# Designing an antibody Fv against an SHSP domain-containing protein

Target, an SHSP domain-containing protein from Streptosporangiales: MNLVERSQGRFLFPELLELLESPVFGFRPFGQVIRVEDFVADGRYVLRAELPGIDPDKDLEVTVGHGVLHIRAEKAREVKDAKEPRRSEIAYGAFSRSVTLPPTAETEDVTAAYKDGVLEITVGLKEEHAAEGRRVLVRH

Starting Fv, numbered sequentially along each chain: VH: QVQLVQSGAEVKKPGASVKVSCKASGYTFTDYALHWVRQAPGQGLEWMGRIDPEDGDTKYAPRLQDRVTMTRDTSTSTVYMELSSLRSEDTAVYYCARFDNQSLDYWGQGTTVTVSS VL: DVVMTQSPLSLPVTLGQPASISCKSSQSYGPGVVYIPLNWFQQRPGQSPRRLIYWARKRASGVPDRFSGSGSGTDFTLKISRVEAEDVGVYYCMQIRKRLMTFGQGTRLEIK

Modelled complex:
Amino acid sequence: MNLVERSQGRFLFPELLELLESPVFGFRPFGQVIRVEDFVADGRYVLRAELPGIDPDKDLEVTVGHGVLHIRAEKAREVKDAKEPRRSEIAYGAFSRSVTLPPTAETEDVTAAYKDGVLEITVGLKEEHAAEGRRVLVRH
Amino acid sequence: QVQLVQSGAEVKKPGASVKVSCKASGYTFTDYALHWVRQAPGQGLEWMGRIDPEDGDTKYAPRLQDRVTMTRDTSTSTVYMELSSLRSEDTAVYYCARFDNQSLDYWGQGTTVTVSS
Amino acid sequence: DVVMTQSPLSLPVTLGQPASISCKSSQSYGPGVVYIPLNWFQQRPGQSPRRLIYWARKRASGVPDRFSGSGSGTDFTLKISRVEAEDVGVYYCMQIRKRLMTFGQGTRLEIK
Repeated sequence: MNLVERSQGRFLFPELLELLESPVFGFRPFGQVIRVEDFVADGRYVLRAELPGIDPDKDLEVTVGHGVLHIRAEKAREVKDAKEPRRSEIAYGAFSRSVTLPPTAETEDVTAAYKDGVLEITVGLKEEHAAEGRRVLVRH
Repeated sequence: QVQLVQSGAEVKKPGASVKVSCKASGYTFTDYALHWVRQAPGQGLEWMGRIDPEDGDTKYAPRLQDRVTMTRDTSTSTVYMELSSLRSEDTAVYYCARFDNQSLDYWGQGTTVTVSS
Repeated sequence: DVVMTQSPLSLPVTLGQPASISCKSSQSYGPGVVYIPLNWFQQRPGQSPRRLIYWARKRASGVPDRFSGSGSGTDFTLKISRVEAEDVGVYYCMQIRKRLMTFGQGTRLEIK
């Protein structure tokens, strides 16, 4: 996984960034991380991101740049009664995650669905053509 | 600033080929795919295909894939679209456009190709 | 093959009044899809197209806030809250599916 953004300069090496974000490492001085899983299915790259309790129309932004998928979300506390919770284990505020896409990803072919607190991003994959010439010759 | 400058107008006879160029400047050429879109007189936009300048990967509209070829020259930051076996229906303005990973954000000025007997 | 159908094809509007343009896809992206590769472009007379909206509802940089996009499934809409003289032109929707781009046939907006 590569979390380095191209146009904004370099951050830490990707391996170090993963270590800093690891539960085993134990401490995160900034923001909140979006938990994800990914796989390839039916010729498509799929990333599933755990984002319960957001409005995807106003609280979510998904962008792709230079082969990197960026997810940003805002989770606001919705309580309007001015009452303070007796306890709260809900994480509010800004969330983000960056994921390096496979080199075969077609970054122009992106869709995303949000259901049951999971954001599912689907990215098409490039296919190979026989020498750019005459795919028609293969079709009888 | 980002610019896409296309080659000049062409007049061709049916059966010939035409090669239109699109020179990019103001950005890193290999960072964004370039698309070709054409517009026949009085008609709408028709997507023809695209090329990724980084690796030369192409994808063509199925209706055109047996007649269109797109190439690039990274040393001159230029893409080319060649359309062969021209017909009168290929008379159109041909645009190149950059895809910034969100939308087609910059468009060339267009190249008029006229196919007449 | 995806077909994108725009309506109306011709849209005369009085200055200052709202305008609404429909774009319908022959294929749905499915329920729950919130980031849809559906785009809107404006082509003023004699000019190259310019981008307005991407991902169905995101306004591109430099586009006035009187333009907005909406929709899901098969039905998408471009709205102009108050039409101005410089809005004259042809508006195209375009969608990306399986690495192919398909444009609608265009809607000509005119001041009456």

Every structure and outcome here reflects a computer prediction of the interface, and none is a laboratory measurement.

## The light loops and target E108

Q: Light V33 grazes target T111, A112 and A113, while light M101 has no lasting contact. What does light V33E/M101L do?

A: It ranks lower than the start, which remains the running best. No reliable pose emerges, so contacts cannot explain why.

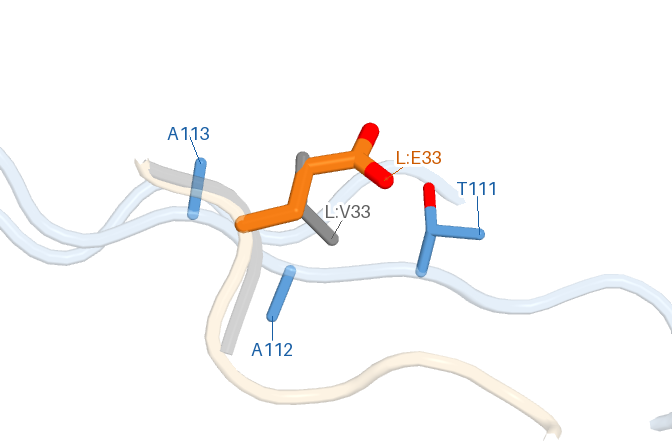
Light V33E is shown near target T111, A112 and A113, with the old side chain gray, the new one orange and target residues blue. Throughout, dashed lines are the polar contacts of just the one model drawn; only those that persist from model to model count as bonds in the text.

Q: Heavy A33 brushes target E108, and light G32 shares a backbone hydrogen bond with target Y114. How does heavy A33H with light G32D fare?

A: Predicted binding is improved, and both changes are kept. Heavy H33 hydrogen-bonds to and rests against target E108, while light D32 retains the backbone bond and meets target K115. Either added contact could be responsible.

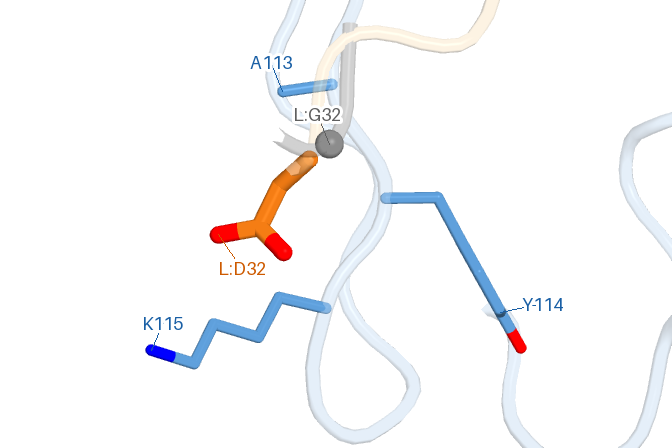
Light G32D is shown beside target A113, Y114 and K115.

Q: Heavy F99 lies against target E108. What follows from heavy F99N?

A: The calculation favors it, making it the running best. Heavy N99 still touches target E108, while heavy H33 gains a hydrogen bond to target E106 and heavy K59 a salt bridge to target E127. The benefit may come from these neighbors resettling.

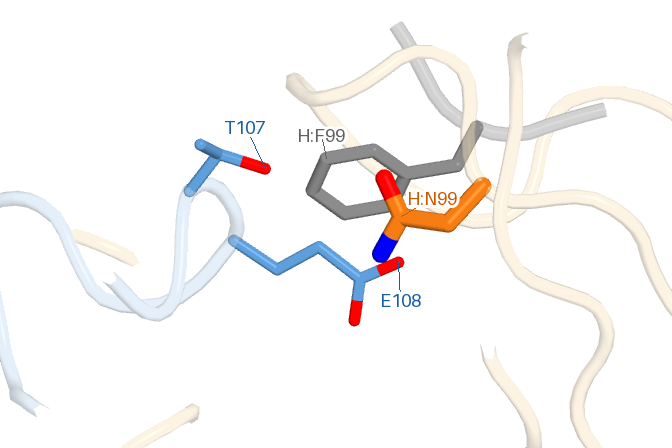
Heavy F99N is shown with target T107 and E108.

Q: With heavy N99 resting on target E108, what about heavy N99R?

A: It is strongly disfavored by the calculation and is dropped. No dependable pose results. Arginine complements glutamate in charge, but may be too long for this space.

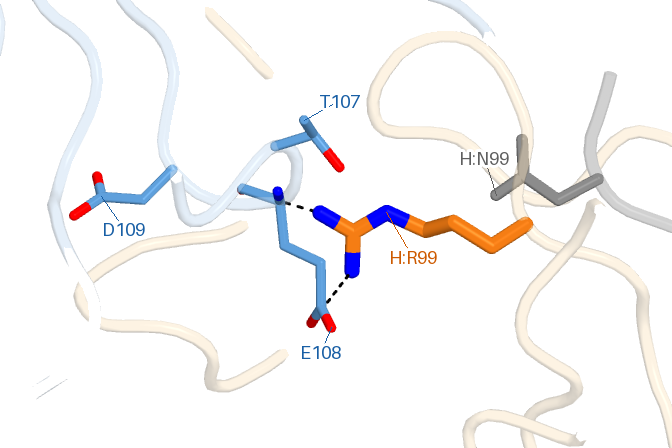
Heavy N99R is shown near target T107, E108 and D109.

Q: Heavy N99 touches target E108. Light R99 forms a salt bridge with target E106, bonds through its backbone to target D109 and touches target K126. How does heavy N99T with light R99N compare?

A: Predicted binding is reduced, so neither stays. Heavy T99 still meets target E108, but light N99 only rests against target E106, which also loses its bond to heavy H33. The lost polar contacts may matter, though neither change is isolated.

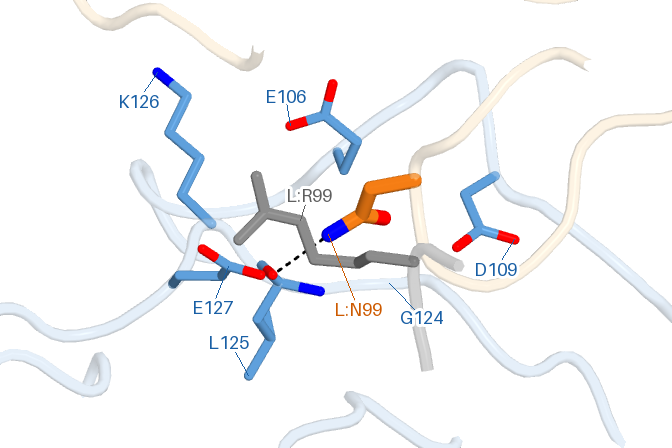
Light R99N is shown with target E106, D109 and K126.

## The target strands and the K126 loop

Q: Light Y35 touches target L60, V62 and A112 and hydrogen-bonds to their backbones, while light R99 pairs with target E106. What does light Y35L/R99A do?

A: It is predicted to stabilize the complex and becomes the running best. Light L35 contacts target V62 and keeps the backbone bond to target A112, and light A99 touches target E106. Light W55 now meets target V110. Compact nonpolar side chains may fit well enough to offset the lost polar bonds.

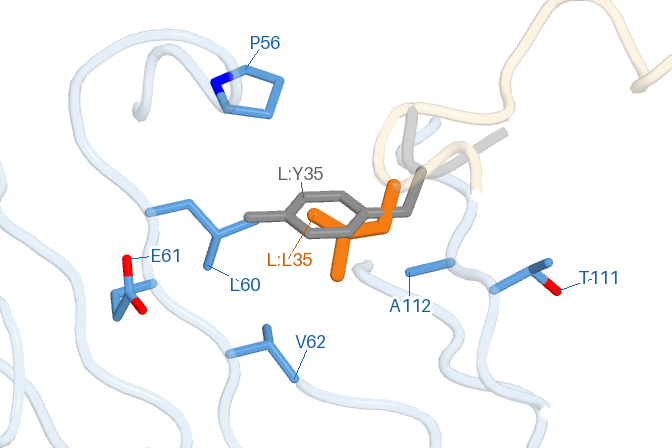
Light Y35L is shown among target L60, V62 and A112.

Q: Heavy D31 skims target H66, and heavy D57 forms a salt bridge with target K126 near the like-charged target E106. What comes of heavy D31N/D57W?

A: The pair is predicted to be neutral and is not kept. Heavy N31 hydrogen-bonds to target H66, and heavy W57 lies against target K126 and L137. New contacts and relieved repulsion may balance the lost salt bridge.

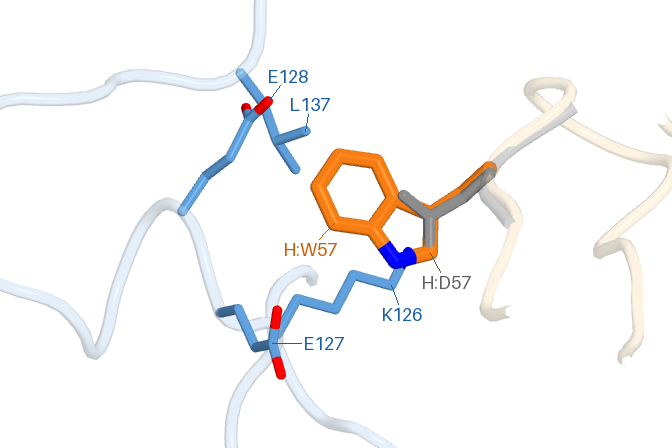
Heavy D57W is shown with target K126 and L137.

Q: Light D32 contacts target Y114 and K115, and light L35 contacts target V62 and A112. How does light D32N/L35F rank?

A: It ranks lower, and the running best stands. Light N32 keeps the same contacts, and light F35 adds target L60 and E61. Losing the negative charge beside target K115, or crowding the strand with a ring, could outweigh that extra contact.

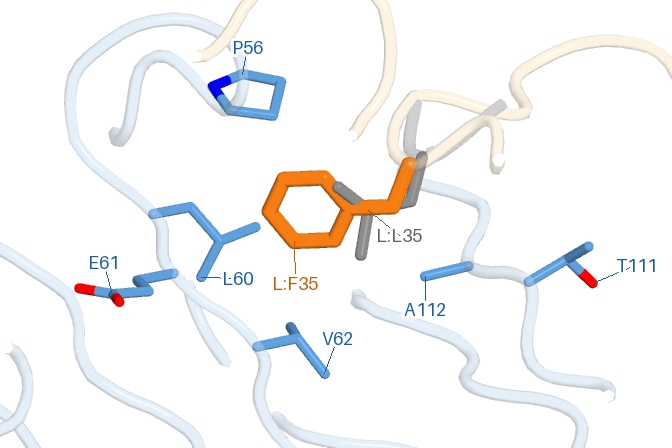
Light L35F is shown among target L60, E61, V62 and A112.

## Around target E106 to T111

Q: Heavy R50 pairs with target E106, heavy N101 hydrogen-bonds to target V64 and T107, and light P37 rests on target T111. What about heavy R50K/N101Y with light P37Y?

A: Predicted binding is greatly reduced, and all are discarded. Heavy K50 pairs with target E106 and E108, heavy Y101 meets target T63 and V64, and light Y37 bonds to the target V110 backbone. However, the pose shifts, breaking the backbone bond from light L35 to target A112 and the salt bridge from light R57 to target D57. The added bulk may push the light loops out of position.

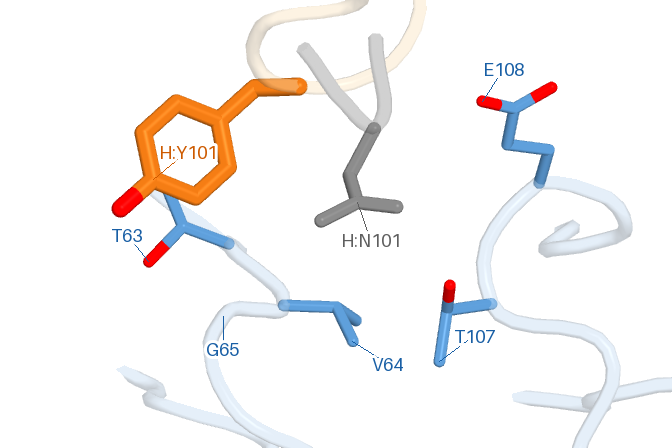
Heavy N101Y is shown near target T63, V64 and T107.

Q: Heavy K59 grazes target E106, heavy N99 hydrogen-bonds to target E108, and the light K98 backbone bonds to target D109. How does heavy K59Q/N99F with light K98N fare?

A: This round is predicted to be beneficial, and all its changes carry forward. Heavy Q59 and light N98 hardly reach the target, while heavy F99, H35 and R50 lie against target E108. Closer packing there may help, but phenylalanine cannot take the credit, since asparagine ranks higher when that position alone changes.

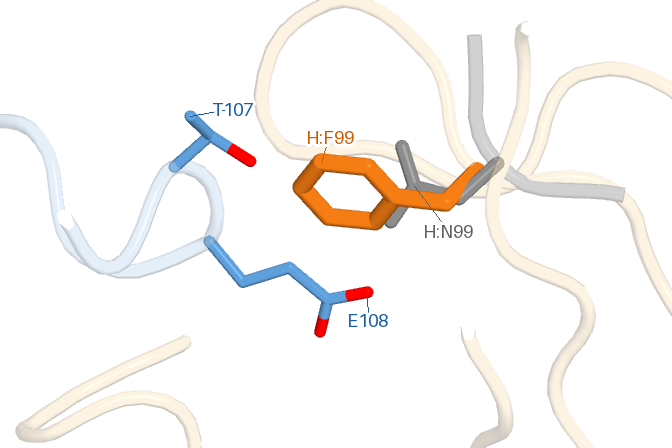
Heavy N99F is shown beside target T107 and E108.

Q: Light Y29 lies against target T111. What does light Y29R do?

A: The calculation disfavors it, so tyrosine stays. Arginine touches the same residue, and the contacts leave the difference unexplained.

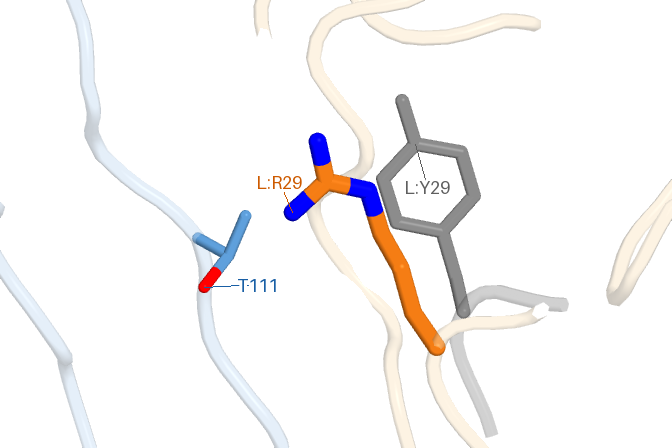
Light Y29R is shown next to target T111.

Q: Light A99 touches target E106 and E108. What happens with light A99R?

A: The change is predicted to destabilize the complex, and alanine remains. Light R99 touches target E106 and D109 but leaves target E108. A small side chain seems to fit better here, despite the acidic surroundings.

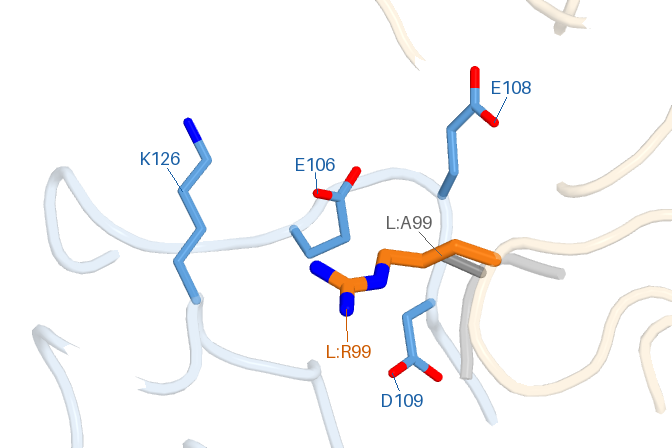
Light A99R is shown with target E106, E108 and D109.

Q: Heavy H33 bonds to and rests on target E108. Heavy Q102 bonds to the target T107 backbone and touches target E108 and V110. How does heavy H33S/Q102G compare?

A: It ranks lower and is set aside. Heavy S33 keeps only the hydrogen bond, and heavy G102 makes no consistent contact. The smaller residues probably leave target E108 less well enclosed.

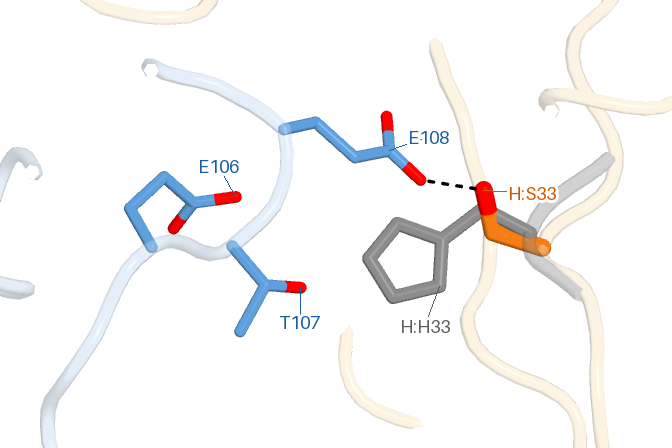
Heavy H33S is shown near target E106, T107 and E108.

## The light loops and heavy CDR-H3

Q: Light I96 only just reaches target E108. What follows from light I96Y?

A: It is predicted to be strongly deleterious, so isoleucine stays. The tyrosine settles against target E108, but heavy R50 and Q102 lose contact there, and heavy Q102 loses its bond to target T107. The ring likely displaces useful neighbors.

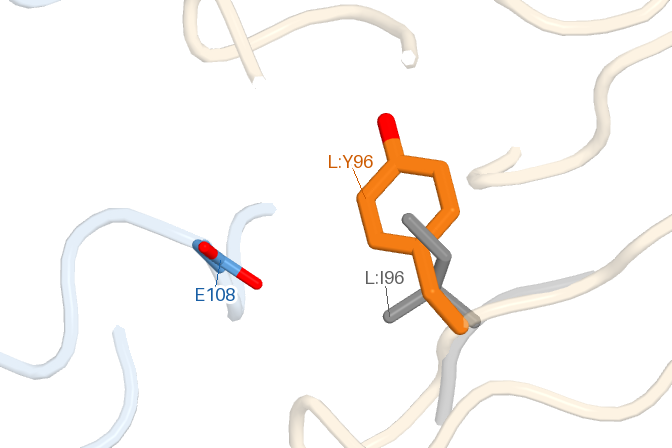
Light I96Y is shown beside target E108.

Q: Heavy F99 rests on target E108, and light A99 on target E106 and E108. What about heavy F99Y with light A99K?

A: Predicted binding is reduced, and neither is kept. Heavy Y99 still meets target E108, while light K99 touches target E106 and hydrogen-bonds to target D109 and L125. The pose shifts, and heavy R50 leaves target E108. A long side chain at light 99 may again fit poorly, though the tyrosine could contribute.

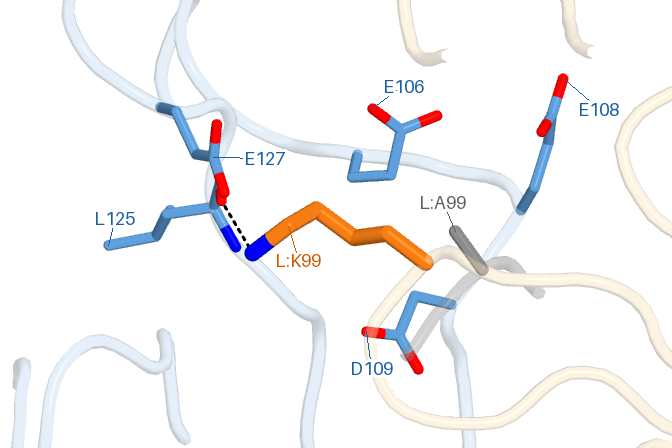
Light A99K is shown with target E106, D109 and L125.

Q: Heavy N101 skims target V62 and T63. Light V34 touches target P56, A113 and Y114 and shares a backbone bond with target A112. How does heavy N101Q with light V34M fare?

A: It ranks far lower, leaving the running best in place. Heavy Q101 meets target V64, and light M34 trades target Y114 for packing against target L60 and A112. Heavy Q102 loses target T107 and E108, a plausible cost that either change could cause.

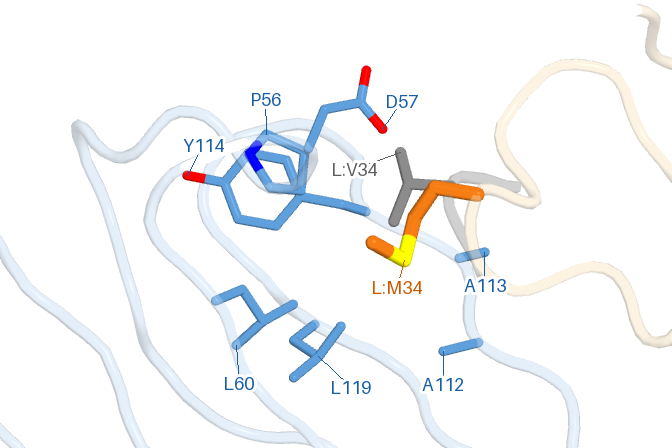
Light V34M is shown among target P56, L60, A112 and Y114.

## The whole interface

The overall best design carries heavy A33H/K59Q and light G32D/Y35L/K98N/R99A. It ranks far higher than the start, and its interface is predicted with confidence.

Its sequence: VH: QVQLVQSGAEVKKPGASVKVSCKASGYTFTDYHLHWVRQAPGQGLEWMGRIDPEDGDTQYAPRLQDRVTMTRDTSTSTVYMELSSLRSEDTAVYYCARFDNQSLDYWGQGTTVTVSS VL: DVVMTQSPLSLPVTLGQPASISCKSSQSYGPDVVLIPLNWFQQRPGQSPRRLIYWARKRASGVPDRFSGSGSGTDFTLKISRVEAEDVGVYYCMQIRNALMTFGQGTRLEIK

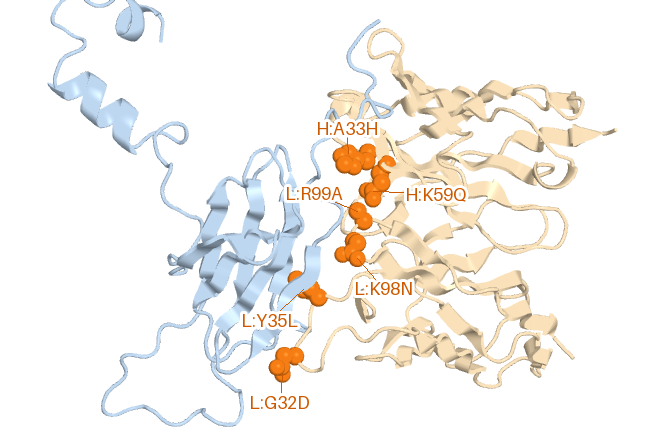
The whole complex is shown with the target pale blue, the binder pale orange and side chains that differ from the start as orange spheres.

## What this target wants

The predictions favor a snug setting for target E108, with hydrogen-bonding histidines at heavy 33 and 35, glutamine at heavy 102, and phenylalanine or asparagine at heavy 99. Opposite charges flank this site, with heavy R50 facing target E106 and heavy D57 facing target K126.

Along the strands, the favored designs pair the backbones of light 32, 34 and 35 with target A112 and Y114. They carry aspartate at light 32, compact nonpolar side chains at light 34 and 35, and rings at light Y29, P37 and W55 against target V110 and T111. Light R57 adds a salt bridge to target D57.

The predictions disfavor arginine at heavy 99, light 99 or light 29, and tyrosine at light 96. Combinations that shift the pose or detach heavy Q102 also rank lower, even when they add contacts elsewhere.